# Tuning a minibinder against a DUF3710 protein

The target was a DUF3710 domain-containing protein from Actinomycetes.

Target sequence: MGLFSRGRRKANDEVDAVEQETAVEPAEPGTGPFDETDVPELGGRVDLGALRIPRVPGMKIRLELEKRRRTVVGTSVALEGSALQLQLFAAPRSAGLWDDVRQELAESVRSQKGIVEEVTGRWGDELVVRLPVTRPDGSSGMNALRFVGIDGPRWFLRAMVSGLAAQDEKRADALYDVLADVVVCRGPEARAPREVVALTAPGSEEKAAEVETGGAQQRGTLTLKDLERGPEISETR

Starting binder: MTEATPEEFDRIIGSPAVRAAFRALGIDPDHVERIYVNPDGDEDGDLVLLVEVTNDDGDELVFRITLN

All structures and binding changes described here were predicted by computer, not observed in experiments.

## Mutant 1

The binder received histidine in place of Arg64, a third-strand residue that formed a salt bridge with target Glu64 and a backbone hydrogen bond with target Leu63. The substitution seemed inconsequential for predicted binding, so the starting design remained the baseline. Histidine lost the bridge but kept the backbone bond, suggesting that the bridge was dispensable.

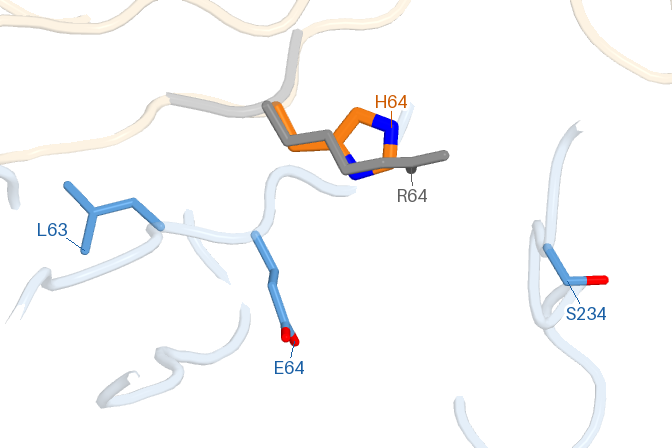
Histidine (orange) in place of binder Arg64 (gray), with target Leu63, Glu64 and Ser234 (blue). Throughout, dashed lines are the polar contacts of just the one model drawn; the text counts only contacts that most of the models share.

## Mutant 2

Next came lysine in place of Ala24, which grazed target Ser204, and leucine in place of Gly41, a loop residue without steady target contact. The pair was expected to lower affinity and was dropped. The model could not place this binder reliably. The loop may have needed glycine's flexibility, though either substitution could have been responsible.

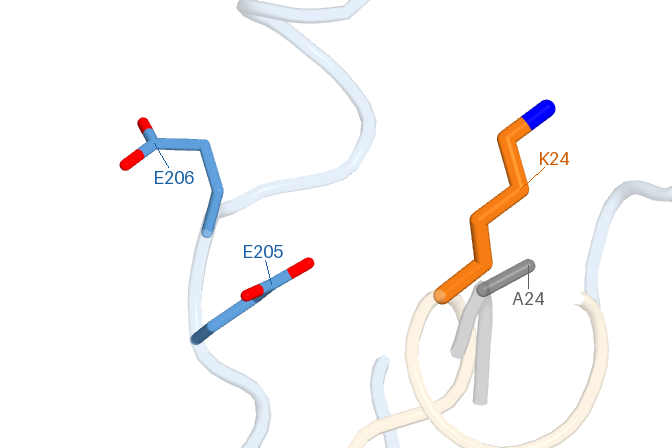
Lysine in place of binder Ala24, with target Glu205 and Glu206.

## Mutant 3

The binder's second helix took leucine in place of Ala21, which lightly brushed target Arg70. Per the model, this probably enhanced recognition, and the mutant became the baseline. Leucine rested against target Lys67, and the binder shifted, adding a backbone bond from its Arg64 to target Leu65. These gains apparently outweighed the contacts that binder Asp42, Asp44 and Thr66 lost with Lys67.

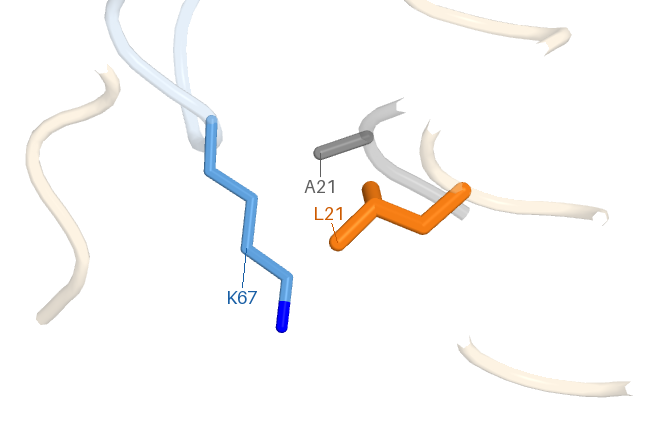
Leucine in place of binder Ala21, with target Lys67.

## Mutant 4

This mutant put glutamine in place of Gly26, phenylalanine in place of Tyr36, lysine in place of Leu50 and tyrosine in place of Arg64. Gly26 skimmed target Ala201 and Ser204, Arg64 engaged target Leu63 through Leu65, and the others had no steady partners.

The predicted outcome was a large loss of affinity, and the set was discarded. No dependable pose emerged to explain why, although a charge at strand position 50 might have disturbed the binder's fold.

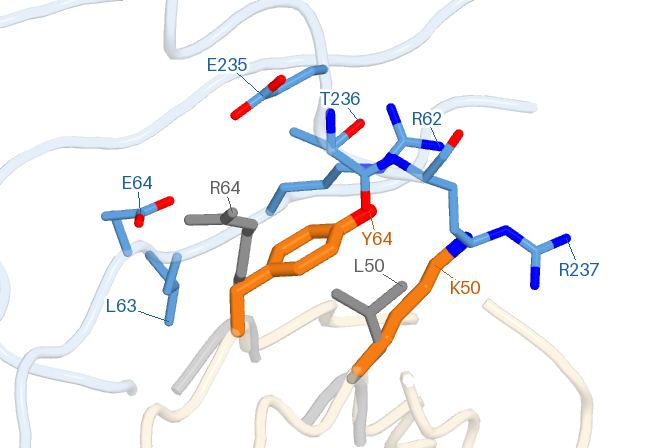
Tyrosine in place of binder Arg64 and lysine in place of Leu50, overlaid on the baseline pose with target Arg62, Leu63 and Glu64.

## Mutant 5

Lysine in place of Ala24 returned, this time alone. The alanine now just reached target Arg70. According to the prediction, lysine made the binder better at holding the target, and it was kept.

Lysine itself only grazed target Glu206, but the pose shifted, reconnecting binder Asp42, Asp44 and Thr66 with target Lys67, so the benefit may have been indirect. Mutant 2 had probably suffered from its Leu41 or from lacking Leu21.

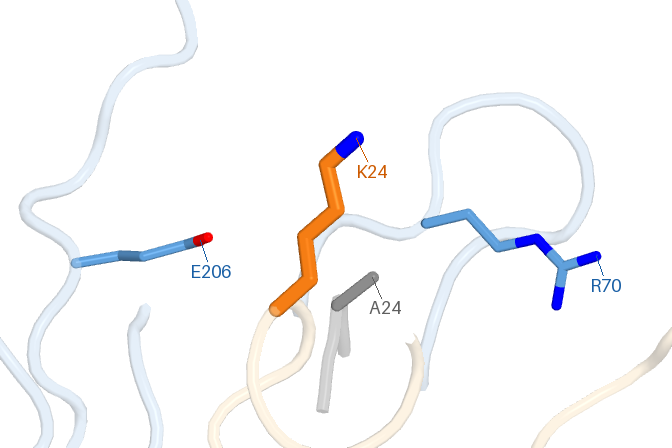
Lysine in place of binder Ala24, with target Arg70 and Glu206.

## Mutant 6

The third strand received tyrosine in place of Phe63 and histidine in place of Arg64. Phe63 lay against target Leu63 and Ala201, while Arg64 touched target Glu64 and sat near the positive target Arg62. Together, the substitutions appeared favorable to modelled binding, and both joined the baseline.

Tyrosine kept only the Leu63 contact. Histidine hydrogen-bonded to target Arg62 and Glu64, and its backbone paired with Leu63 and Leu65. A mostly neutral ring may have eased a repulsion not seen in the starting pose, where histidine had made no difference, but tyrosine's share remained unknown.

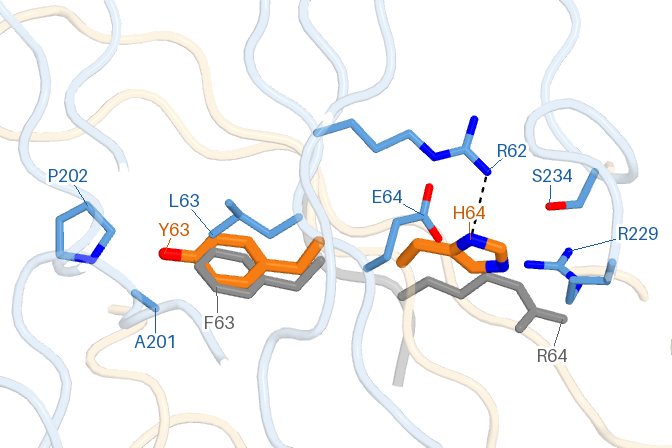
Histidine in place of binder Arg64 and tyrosine in place of Phe63, with target Arg62, Leu63, Glu64 and Ala201.

## Mutant 7

Here the binder had glutamate in place of Asp44, arginine in place of both Glu60 and Leu61, and threonine in place of Ile65. Asp44 bridged to target Lys67, Glu60 and Leu61 lay along target Lys60 and Ile61, and Ile65 brushed target Leu65 and Arg70.

The combination was expected to lower affinity sharply and was abandoned. Its position on the target was uncertain. Plausibly, the arginines sacrificed hydrophobic packing and brought positive charge too close to target Lys60.

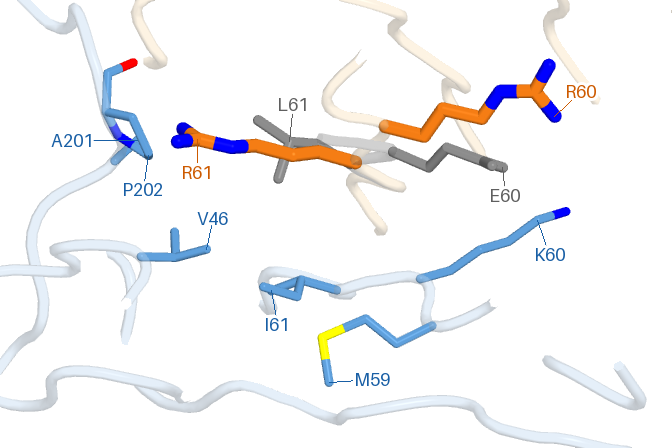
Arginine in place of binder Glu60 and Leu61, overlaid on the baseline pose with target Lys60, Ile61 and Pro202.

## Mutant 8

This mutant carried valine in place of both Ile13 and Ile27, glutamate in place of Ala17 and leucine in place of Asp59. Only Asp59 had a steady partner, forming a salt bridge with target Arg55. The model indicated that recognition probably improved, and all four were carried forward.

Leu59 nestled against target Val46, Arg55 and Ile61, while the backbone of binder Asp57 and Gly58 hydrogen-bonded to Arg55. Glu17 gained a bridge to target Arg70. The hydrophobic packing, the new charge pair or both could have helped.

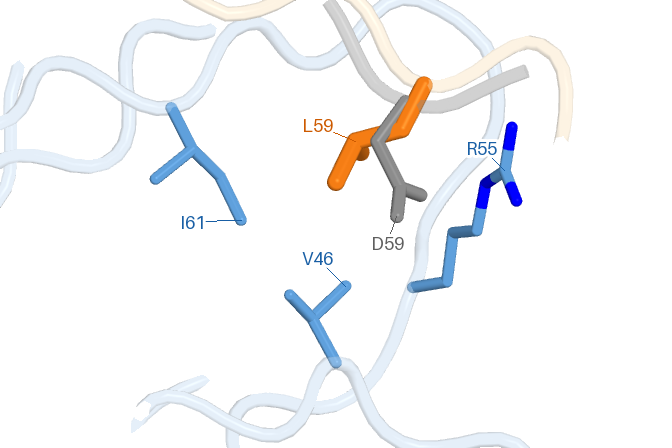
Leucine in place of binder Asp59, with target Val46, Arg55 and Ile61.

## Mutant 9

The substitutions were aspartate in place of both Leu21 and Leu67, glutamine in place of Tyr36 and serine in place of Glu60. Leu21 leaned on target Arg70, which Leu67 grazed. Tyr36 skimmed target Arg237, and Glu60 lay against target Lys60.

The prediction was a steep loss of affinity, so the baseline stood. Ser60 kept its predecessor's contacts, but Asp21 disengaged, the pose moved, and binder Glu17, Asp42 and Asp44 lost their salt bridges. Stripping hydrophobic support from the helix may have contributed.

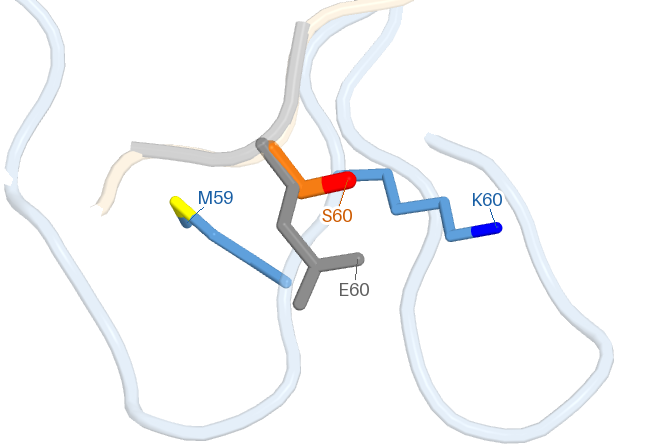
Serine in place of binder Glu60, with target Met59 and Lys60.

## Mutant 10

The sole substitution was tryptophan in place of Glu60, which touched target Lys60 and shared a backbone bond with target Ile61. The binder was predicted to be far worse at holding the target, and glutamate stayed. Both contacts survived, and binder Met1 even reached target Thr236, so the contacts did not explain the drop. The bulky ring may have suited this strand position poorly.

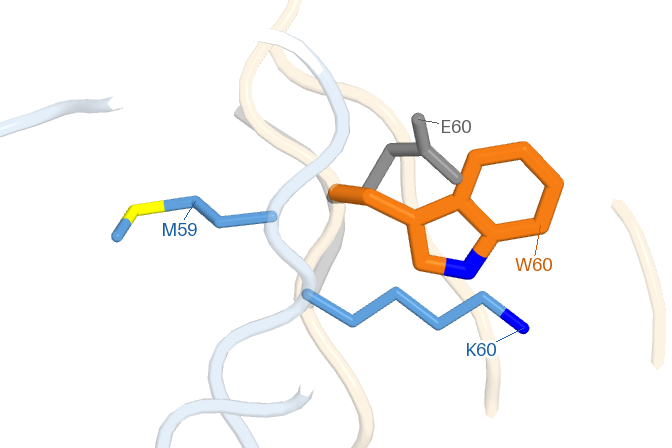
Tryptophan in place of binder Glu60, with target Met59 and Lys60.

## Mutant 11

Glutamine in place of Glu60 accompanied three reversions: isoleucine in place of Val27, aspartate in place of Leu59 and arginine in place of His64. Val27 had no steady contact. On the target, Leu59 covered Val46, Arg55 and Ile61, Glu60 met Lys60, and His64 met Arg62 and Glu64.

The set looked unfavorable to predicted binding and was not kept. Gln60 preserved the old contacts, and Asp59 and Arg64 formed salt bridges, but the packing against target Val46, Ile61 and Arg62 from positions 59 and 64 vanished. So did Glu17's bridge and the backbone bonds to target Arg55. The new charge pairs apparently could not compensate.

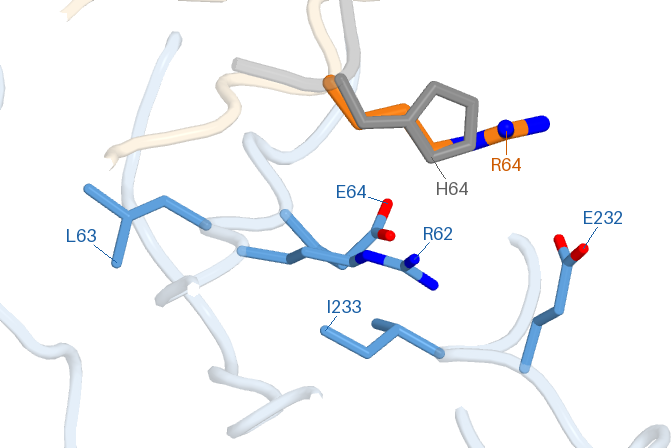
Arginine in place of binder His64, with target Arg62, Glu64 and Glu232.

## Mutant 12

The binder took asparagine in place of His31, lysine in place of Asp40, glutamate in place of Asp57 and glutamine in place of Glu60. The first two positions lacked steady contacts, while the latter two bonded through their backbones to target Arg55 and Ile61, respectively.

Affinity was expected to stay about the same, and the baseline was retained. Both backbone bonds persisted, although binder Leu59 slipped off target Ile61. Position 60 therefore seemed not to require a negative charge.

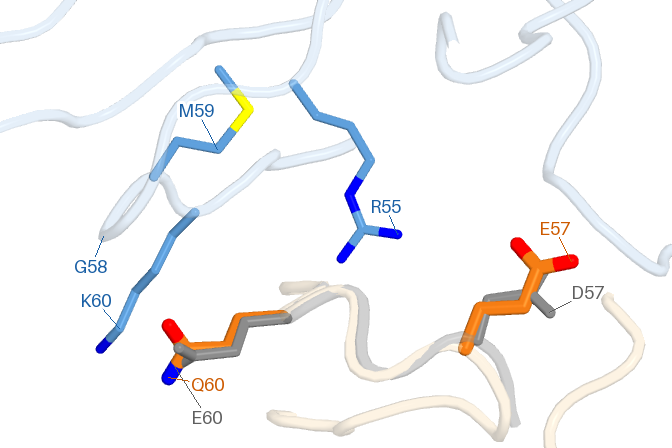
Glutamine in place of binder Glu60 and glutamate in place of Asp57, with target Arg55 and Lys60.

## Mutant 13

This mutant had phenylalanine in place of Glu52, the second-strand salt-bridge partner of target Lys60, and isoleucine in place of Leu67, which brushed target Arg70. Per the model, the pair probably impaired recognition, and it was set aside. Phe52 merely grazed target Arg237, Ile67 found no steady partner, and binder Thr66 lost its backbone bond to Arg70. Either lost polar link could have mattered.

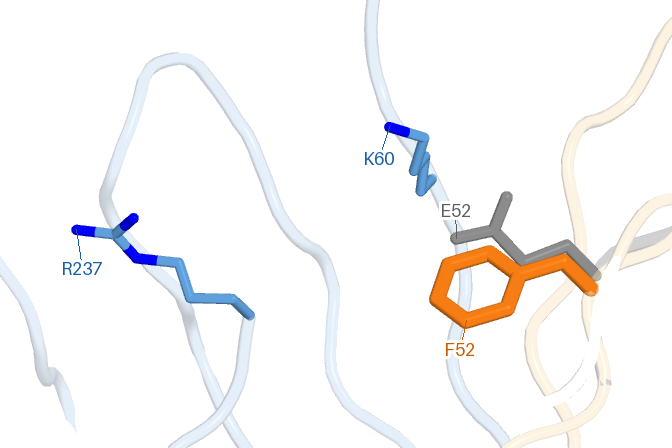
Phenylalanine in place of binder Glu52, with target Lys60 and Arg237.

## Mutant 14

The third strand received phenylalanine in place of Ile65, which made only glancing contact with target Leu65 and Arg70. The predicted outcome was a gain of affinity, and the substitution was adopted. The ring settled against target Leu65, as did binder Leu21, suggesting that the larger side chain completed a hydrophobic cluster.

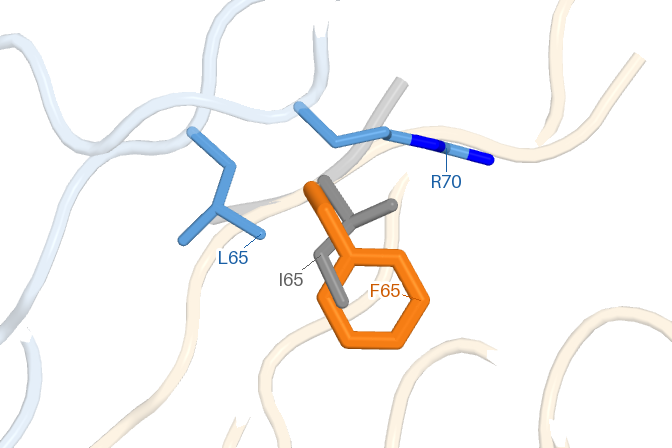
Phenylalanine in place of binder Ile65, with target Leu65 and Arg70.

## Mutant 15

Leucine in place of Asp44, a loop residue bridged to target Lys67, came with serine in place of Asn55, which had no steady contact. According to the prediction, the binder became worse at holding the target, so neither was kept. Leu44 scarcely reached Lys67. Losing that charge pair was a plausible cause, despite new bridges elsewhere, though serine's effect was not isolated.

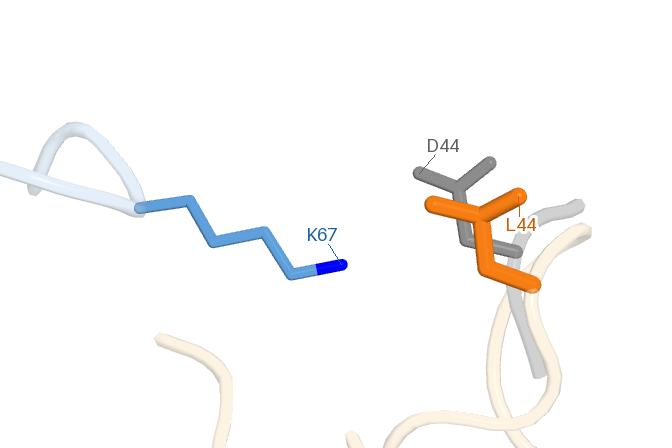
Leucine in place of binder Asp44, with target Lys67.

## What the target wants

Mutant 14 was the best design, with a confidently modelled interface and far better predicted binding than the start. It had acquired Val13, Glu17, Leu21, Lys24, Val27, Leu59, Tyr63, His64 and Phe65.

Final binder: MTEATPEEFDRIVGSPEVRALFRKLGVDPDHVERIYVNPDGDEDGDLVLLVEVTNDDGLELVYHFTLN

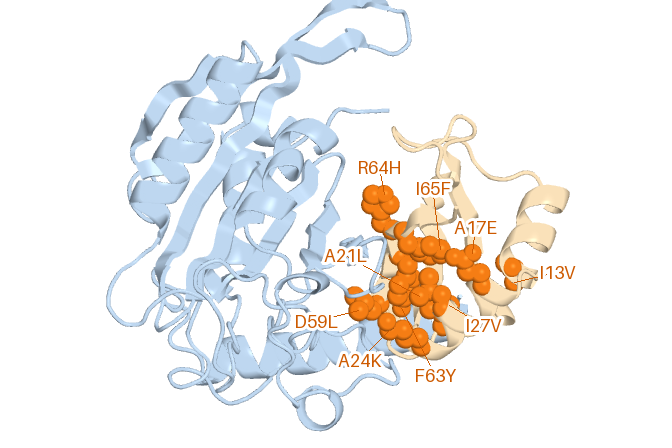
The final complex, with the target pale blue, the binder pale orange and the substituted side chains as orange spheres.

The predictions favored a binder strand, residues 60 to 64, paired backbone to backbone with target Ile61, Leu63 and Leu65. Hydrophobic side chains surrounded that seam: binder Leu59 and Leu61 on target Ile61, Val62 on target Lys60 and Arg62, an aromatic residue 63 on target Leu63, and Leu21, Leu25 and Phe65 around target Leu65. Histidine at 64 suited the oppositely charged target Arg62 and Glu64.

Farther out, the favored designs met the target's positive residues with acids: binder Glu17 for Arg70, Glu52 for Lys60, and Asp42, Asp44 and Asp46 for Lys67. Lysine at 24 seemed to help seat the binder.

The clearest thing to avoid was tryptophan at 60. Judging only from combined substitutions, the predictions also disfavored arginines at 60 and 61, aspartate at 21 or 59, leucine at 41, and hydrophobic replacements for the acids at 44 and 52.